# Mutating a minibinder against bacterial phosphopantothenoylcysteine decarboxylase/phosphopantothenate--cysteine ligase

The surface this binder covered was a patch of helices and adjoining loops on bacterial phosphopantothenoylcysteine decarboxylase/phosphopantothenate--cysteine ligase. It offered aromatic rings, aliphatic side chains, some charged residues and exposed backbone.

Target sequence: MNILFQLSGSIACYKACTVVSRLVQAGHTVQCVATESALKFIGAATLEGLSGRALLTETFAPGRWMEHIELNRWADISVLCPATANRLNKMASGVADDLLGNLWLTHDFAKPLFVAPAMNTRMWTHPVTQESVQKLESLGVTILRPDAGNLACGDVGEGRLMEPDAILRAILA

Starting binder, 81 residues: SFLEEMRDVLEEARARGEMDEELEDILAYLSALVEDMPTLTPKEIELFEESVDEQFEPLAKRSPFIRRKYRRRARRRRRRR

Folding the sequences together gives this model.
């Protein structure tokens, strides 16, 4: 399958990279797209090595907006992992100020989109975040709910990225 | 392993009071990665080591201590490849 794999910046980025690696090992074609914030945690060359393809970031040439539509048409499955609270709230409100936002606003709703949130518990349980999750679900997005557990910031609670094996089972089901 | 060595460098930097918010985020990232390392393939480990090496090059400029420890370990890793 052709998988459009989108990463936003989180300490959980290494788990997302594990998912990419396992999808490629299973014979899928994975195109990675990363925000600048994701690249603070995982190097561009690493994502290219994992996927075997050039990484896409926020730079499309001016006047080449058709590339968002072409990526969405190419994808059989779209994945956003990790998804931050900022990303969820932008998606729910229709803000498209970067490549990921443009991919969302040009998403083909005949195809599945999986979103795996990761954030601290206070952000996850915030009413605005939960409203954004409910809105995305009402649009047909599958939310891969975060786990409870120890978070990298020292908090304990729900907000930890779903484990890689569970993510793989969900997107390949 | 290089991942464990770099985590240990940052833990030592923290003990010396030489951390900032970004370095704390990277330490949290490395600690989680090292904890999960037994579940990774050799190819995945190599690629994460390359990622960490790429990240540390600019970060090492923030501390003479981190820079010295990083440079020695990065050279050793590259020779083993």
């Amino acid at each position: 399958m052709n998988i459009l794999f989108q990463l936003s910046g989180s300490i959980a980025c290494y788990k997302a990279c594990t998912v990419v690696s396992r999808l490629v090992q299973a014979g899928h074609t994975v195109q990675c797209v990363a925000t600048e914030s994701a690249l603070k945690f995982i190097g561009a060359a690493t994502l290219e090595g994992l996927s075997g393809r050039a990484l896409l970031t926020e730079t499309f040439a001016p006047g080449r907006w058709m590339e968002h539509i072409e990526l969405n048409r190419w994808a059989d499955i779209s994945v956003l992992c990790p998804a931050t609270a900022n990303r969820l709230n932008k998606m729910a409100s229709g803000v498209a100020d970067d490549l990921l936002g443009n991919l969302w606003l040009t998403h083909d709703f005949a195809k599945p989109l999986f979103v795996a949130p990761a954030m601290n518990t206070r952000m996850w349980t915030h009413p605005v975040t939960q409203e954004s999750v409910q809105k995305l679900e009402s649009l047909g997005v599958t939310i891969l709910r975060p786990d409870a557990g120890n978070l990298a910031c020292g908090d304990v609670g729900e907000g930890r990225l779903m484990e890689p094996d569970a993510i793989l089972r969900a997107i390949l089901a | 392993s290089f991942l464990e060595e770099m985590r240990d460098v940052l833990e030592e930097a923290r003990a010396r009071g030489e951390m900032d918010e970004e370095l704390e985020d990277i330490l949290a990232y490395l600690s989680a990665l090292v904890e999960d390392m037994p579940t990774l393939t050799p190819k995945e480990i190599e690629l994460f080591e390359e990622s960490v090496d790429e990240q540390f090059e600019p970060l090492a400029k923030r501390s003479p201590f981190i820079r010295r420890k990083y440079r020695r370990r990065a050279r050793r890793r590259r020779r083993r490849r």

The binder's second helix lay against target I11, Y14 and F41, while its third reached from target S21 and R22 to the stretch between K40 and L50. All structures and binding effects here were computed, not measured. A script chose the mutations, making each variant from the running best.

## A32V+L33Y

The A32V+L33Y variant, modelled with the target, was seemingly a weaker binder and was dropped. Binder A32 and L33, in helix 2, had both rested against target Y14, but the variant could not be placed reliably. Both replacements were bulkier, so crowding around that ring was a plausible cause.

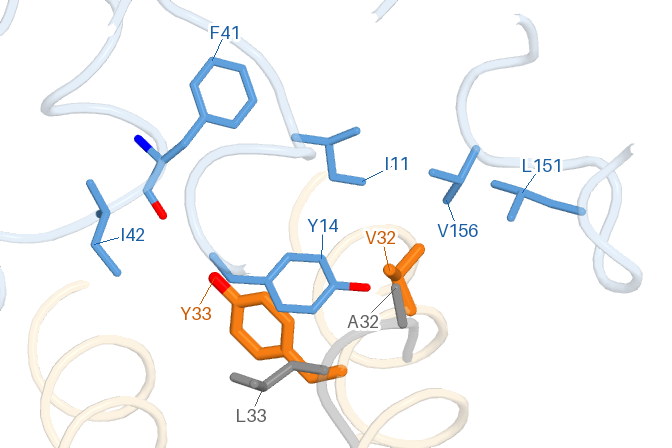
A32V+L33Y near target I11, Y14 and F41, with old side chains gray, new ones orange and target residues blue. Each close-up shows one of several predicted models, with close polar atoms joined by dashes; the text follows the consensus of the predictions, so the two can differ.

## D36I+E54R

Bottom line on D36I+E54R: far poorer predicted binding, so the starting design stayed. Binder D36, in helix 2, had touched and hydrogen-bonded to target Y14, whereas E54, in helix 3, only grazed target G43, A45 and T46. No dependable complex emerged. Isoleucine cannot supply that side-chain hydrogen bond, though the charge reversal may also have hurt.

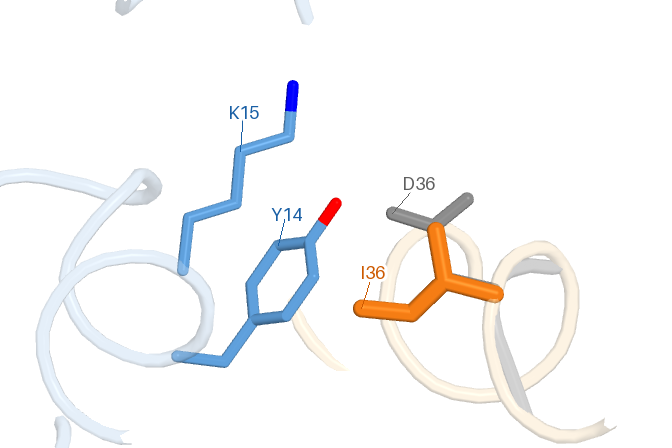
D36I, overlaid on the earlier pose, beside target Y14 and K15.

## A32G+L33M

Our calculations indicated that A32G+L33M favored complex formation, and both mutations were carried forward. Where alanine had leaned on target Y14, binder G32 made a backbone hydrogen bond to it, while M33 preserved leucine's contact. Removing a methyl group beside a flexible methionine may have let the ring approach the backbone. Elsewhere, binder E44 gained a hydrogen bond to target Q25, binder F48 reached target T46, and binder Q55 stopped packing against target F41.

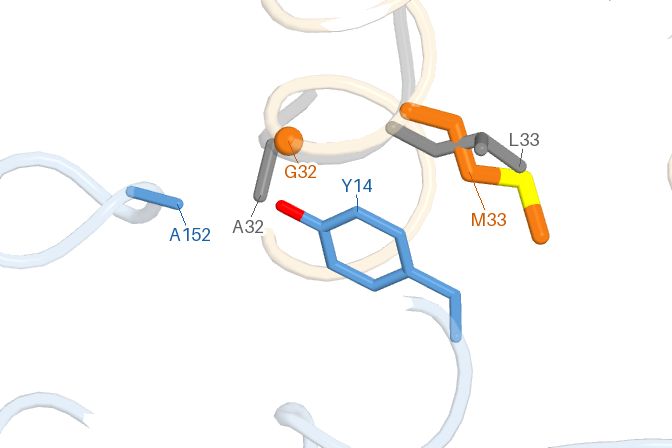
A32G+L33M with target Y14 and A152.

## A28W+S51L

With the running best as the baseline, A28W+S51L sharply lowered predicted affinity and was discarded. Binder A28, in helix 2, had brushed target I11 and A152, and S51, in helix 3, had hydrogen-bonded to the backbone of target G43. The variant's placement was uncertain. Tryptophan may not have fitted, and leucine removed a hydroxyl suited to exposed backbone.

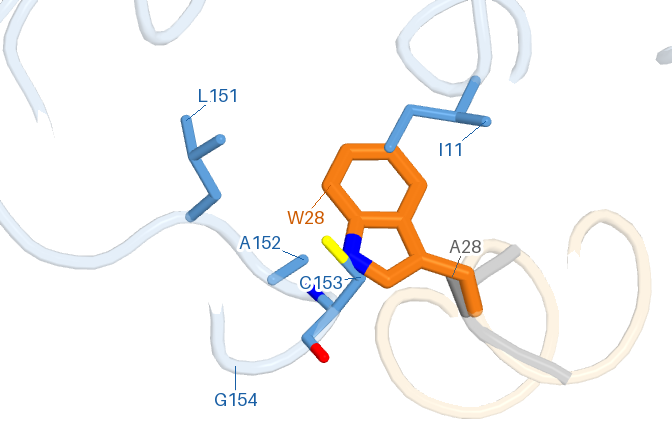
A28W, overlaid on the earlier pose, near target I11, L151 and A152.

## E11L+L47F

Modelled in the complex, E11L+L47F appeared to bind more weakly and was not kept. Binder position 11, in helix 1, had no lasting target contact either way. In helix 3, F47 retained leucine's contacts with target G49 and L50 but traded a backbone hydrogen bond to target T46 for packing. Binder E44 lost its bond to target Q25, and binder F48 lost target T46, suggesting that the larger ring disturbed its neighbors.

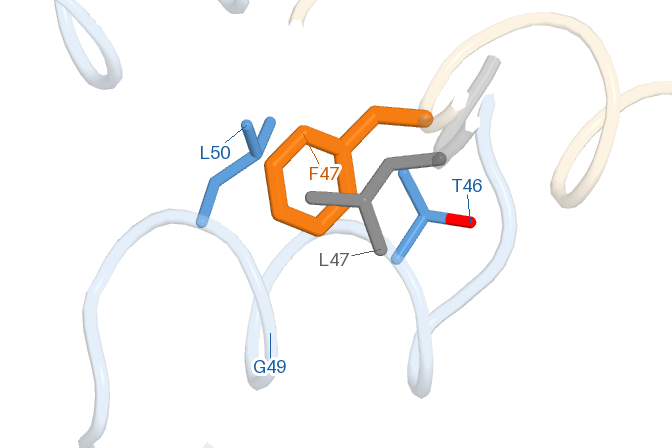
L47F with target T46, G49 and L50.

## L40F+S51N+Y70W

Bottom line on L40F+S51N+Y70W: improved predicted binding, and a new running best. In the binder's loop, L40 had skimmed target T18 and R22, whereas F40 settled against target Y14. Binder N51 kept serine's hydrogen bond to the backbone of target G43, added one to that of F41, and packed against target I42 and T46. Position 70, in binder helix 4, stayed out of steady contact.

Binder D25 and A28 also gained packing against target F41 and I11, respectively, while binder E44 lost target Q25 and binder F48 lost target T46. The aromatic pairing and the amide's longer reach could each have helped.

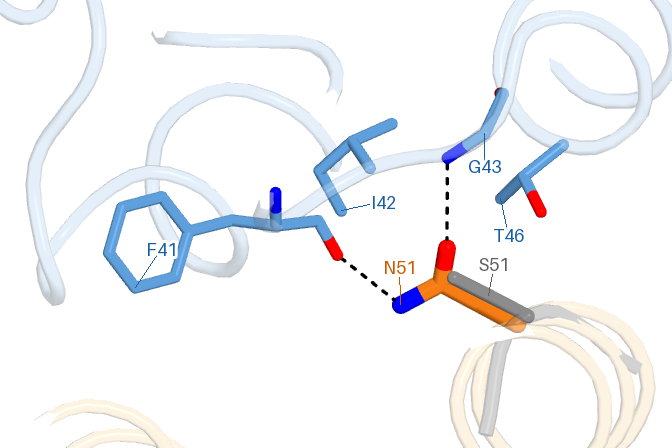
S51N with target F41, I42, G43 and T46.

## D36Q+T41Q+F48W

Our calculations indicated that D36Q+T41Q+F48W strongly disfavored complex formation, so it was dropped. Binder D36 had bonded to target Y14, loop residue T41 had lightly touched target R22 and Q25, and F48, in helix 3, had sat against target Y14 and C17. No trustworthy arrangement remained. Tryptophan may have been too large, and any benefit from removing aspartate's charge near target E163 was evidently insufficient.

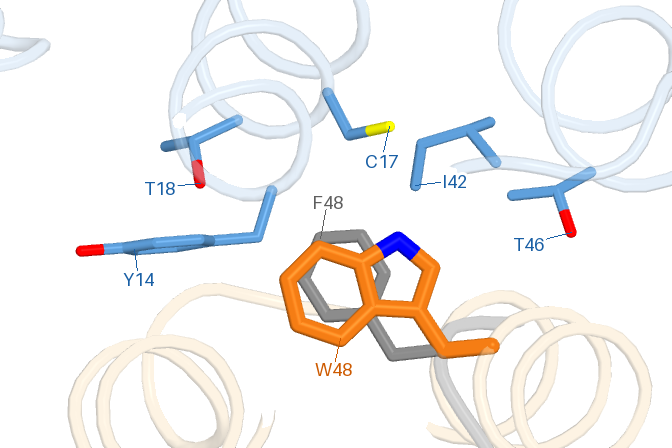
F48W among target Y14, C17, T18, I42 and T46.

## K43R+L47H

Relative to the running best, K43R+L47H raised predicted affinity, and both helix 3 mutations were kept. Binder K43 had hardly reached target G49, but R43 hydrogen-bonded to its backbone, a good use for arginine's long, donor-rich side chain. Binder H47 covered target G49 and L50 as leucine had. The new bond was the visible gain, although neither mutation was tested alone.

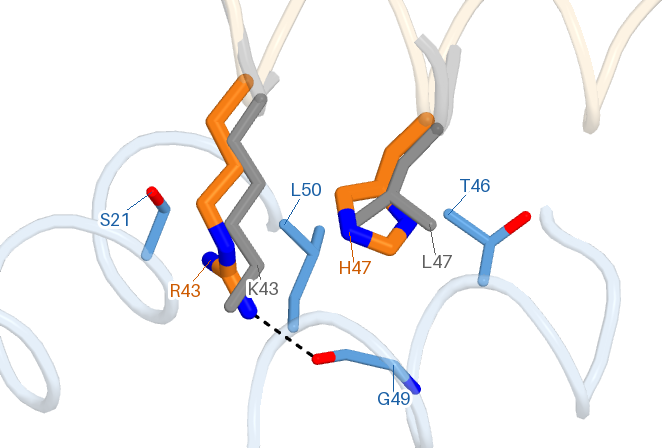
K43R+L47H with target S21, T46, G49 and L50.

## M33I+F48S+F56Q

The modelled M33I+F48S+F56Q variant seemed a much weaker binder and was set aside. Binder M33 had contacted target Y14, binder F48 target Y14 and C17, and binder F56, also in helix 3, target F41. The variant found no convincing position. Replacing two phenylalanines with polar residues probably stripped away too much hydrophobic surface.

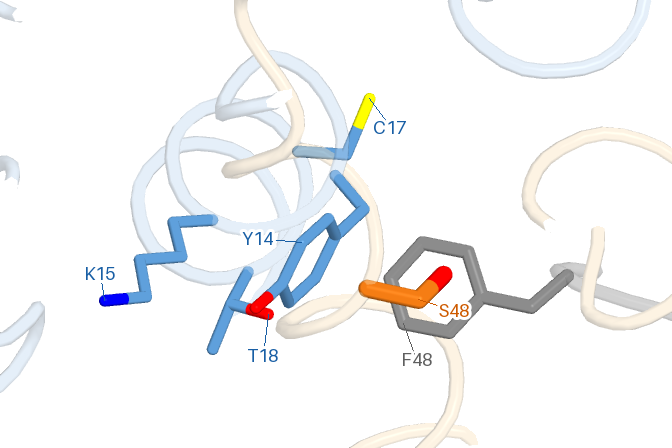
F48S, overlaid on the earlier pose, near target Y14, K15, C17 and T18.

## D36P+F40R

Bottom line on D36P+F40R: much poorer computed binding, and neither mutation was retained. Binder D36 and F40 had both engaged target Y14, and their replacements could not be located with confidence. Proline removed a hydrogen-bonding side chain and may have distorted helix 2, while arginine put a charge where an aromatic ring had packed.

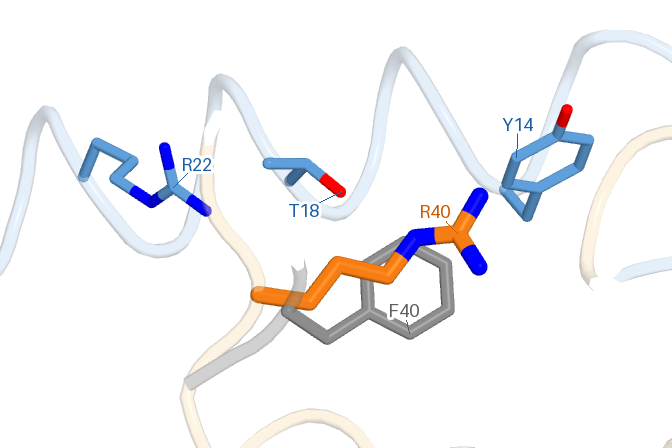
F40R, overlaid on the earlier pose, near target Y14, T18 and R22.

## E35D+F48S

Our calculations indicated that E35D+F48S heavily disfavored the complex, leaving the running best unchanged. Binder E35, in helix 2, had only a glancing contact with target R160. With no reliable structure to inspect, the likelier cause was removing binder F48 from target Y14 and C17. Both variants containing F48S fared very badly, though it never appeared alone.

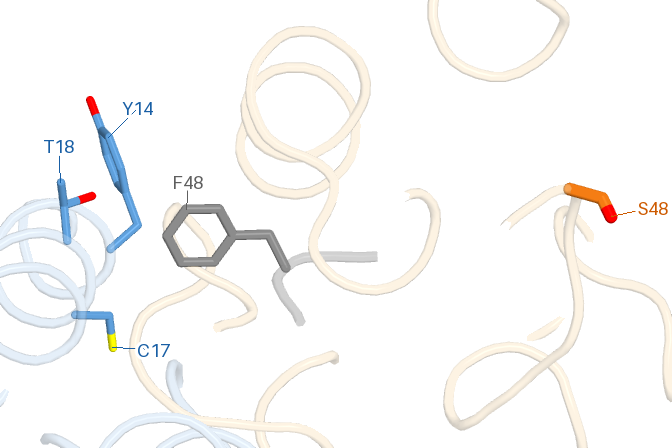
F48S, overlaid on the earlier pose, beside target Y14, C17 and T18.

## Y29M+E44Q

Against the running best, Y29M+E44Q greatly lowered predicted affinity and was rejected. Binder Y29, in helix 2, had spanned target I11, Y14, F41 and I42, while methionine reached only I11 and F41. Binder E44, in helix 3, had touched and hydrogen-bonded to target S21 and formed a salt bridge with target R22. Neutral Q44 bonded to target T18 instead.

Binder T39 also lost its backbone bond to target R22. Both sides of the patch apparently suffered, even though binder N51 regained a bond to target G43 and binder D36 no longer sat near target E163.

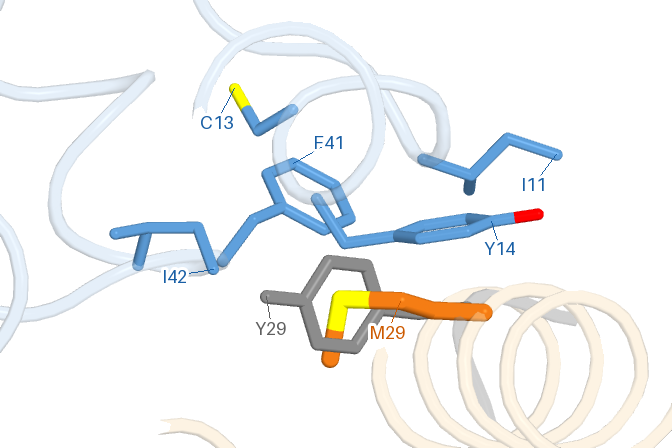
Y29M with target I11, C13, Y14, F41 and I42.

## D36L+N51T+Q55V

As modelled, D36L+N51T+Q55V looked a far weaker binder and was abandoned. Binder D36 had hydrogen-bonded to target Y14, and binder N51 and Q55 to the backbones of target F41 and L39, respectively. The variant had no well-defined placement. Leucine and valine side chains cannot make such bonds, and threonine may have lacked asparagine's reach.

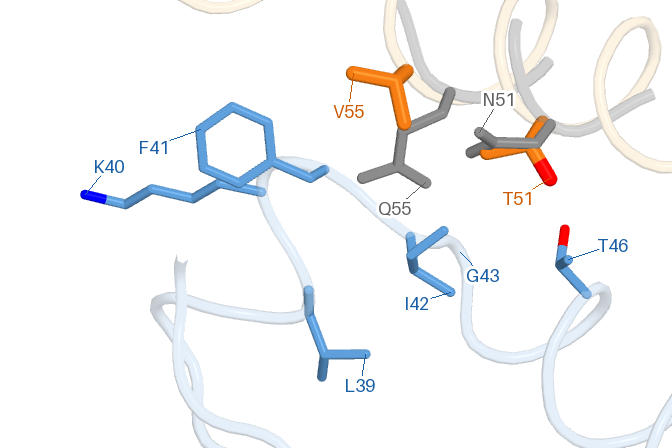
N51T+Q55V, overlaid on the earlier pose, along target L39 to G43 and T46.

## P42E+Q55L+P58R

Bottom line on P42E+Q55L+P58R: better predicted binding, so these helix 3 mutations joined the running best. Binder L55 exchanged glutamine's bond to the backbone of target L39 for hydrophobic packing against target F41. Binder R58 hydrogen-bonded to the backbone of target K40, where proline had made no lasting contact, and binder Y29 picked up target C13. Binder position 42 remained uninvolved, although removing prolines might also have helped the helix.

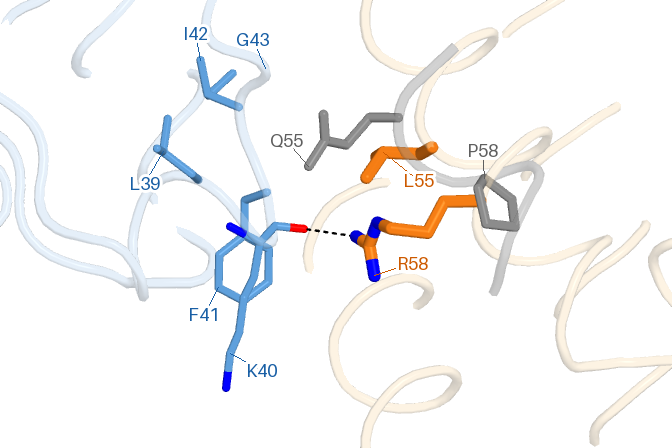
Q55L+P58R with target L39, K40 and F41.

## A28S+G32K+E35H

Our calculations indicated that A28S+G32K+E35H strongly disfavored binding, and it went no further. Along helix 2, binder A28 had rested on target I11, G32 had bonded through its backbone to target Y14, and E35 had grazed target R160. The new complex was too uncertain to read. Lysine may have blocked the close approach to Y14, consistent with the earlier valine result.

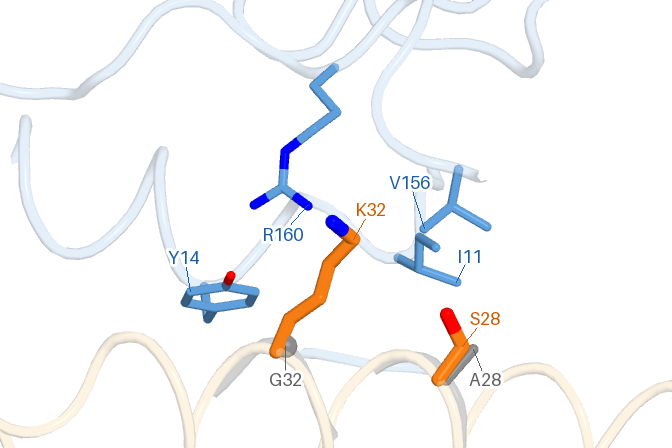
A28S+G32K, overlaid on the earlier pose, near target I11, Y14, V156 and R160.

## F2Y+S31I

With the running best as the baseline, F2Y+S31I left predicted affinity about the same and was not adopted. Binder positions 2, in helix 1, and 31, in helix 2, made no persistent target contact before or after, which probably explained the indifference.

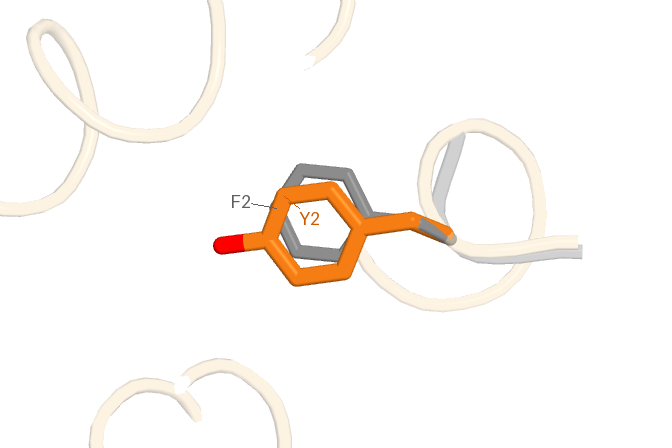
F2Y, with no target residue close enough to draw.

## H47L+N51S+L55I

The modelled H47L+N51S+L55I variant was seemingly a weaker binder, so the running best stood. Binder L47 still covered target G49 and L50 and added a backbone bond to target T46, while binder I55 still met target F41. Binder S51 bonded to the backbones of target F41 and G43 but lost asparagine's packing against target I42.

That loss may have mattered, yet binder Y29 gained a bond to the backbone of target F41, and binder D36 escaped the like charge of target E163. The contacts did not clearly explain the decline.

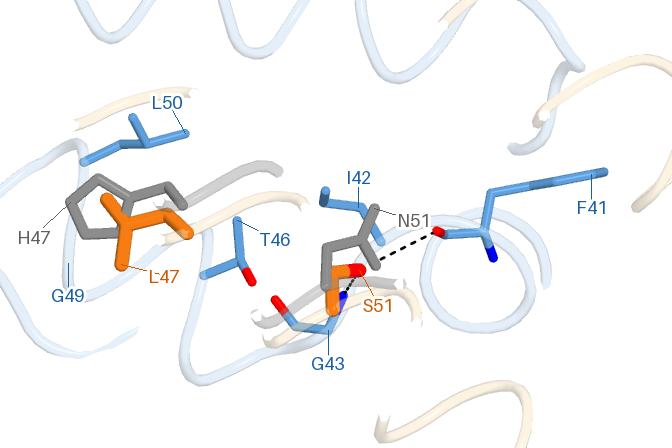
H47L+N51S with target F41, I42, G43, T46, G49 and L50.

## The final design and what this target wants

The best design carried A32G+L33M+L40F+P42E+K43R+L47H+S51N+Q55L+P58R+Y70W. It was predicted to bind far better than the start, with a confidently modelled interface.

Final sequence: SFLEEMRDVLEEARARGEMDEELEDILAYLSGMVEDMPTFTEREIEHFEENVDELFERLAKRSPFIRRKWRRRARRRRRRR

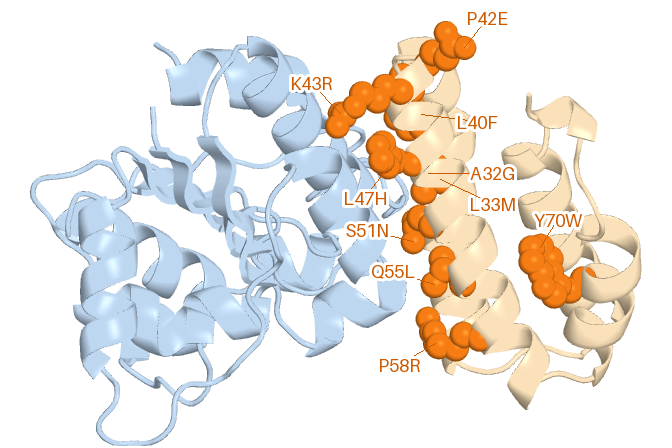
The final complex, with the target pale blue, the binder pale orange and side chains that differ from the start as orange spheres.

The predictions favored enclosing target Y14 with aromatic binder residues Y29, F40 and F48, flexible M33, tiny G32 and hydrogen-bonding D36. Beside target F41 they favored the ring of binder Y29 and leucine at 55, and near target S21 and R22, a carboxylate at 44. Exposed target backbone suited donors with reach, namely asparagine at binder position 51 and arginines at 43 and 58, while histidine at 47 covered target G49 and L50.

The predictions argued against bulk at binder positions 28 and 32, serine or tryptophan at 48, and replacing Y29, E44 or N51. Every variant lacking binder D36 also fared far worse, despite that residue's proximity to target E163. Because mutations always came in groups, these single-position preferences remained inferences, and binder E42 and W70 may simply have been passengers.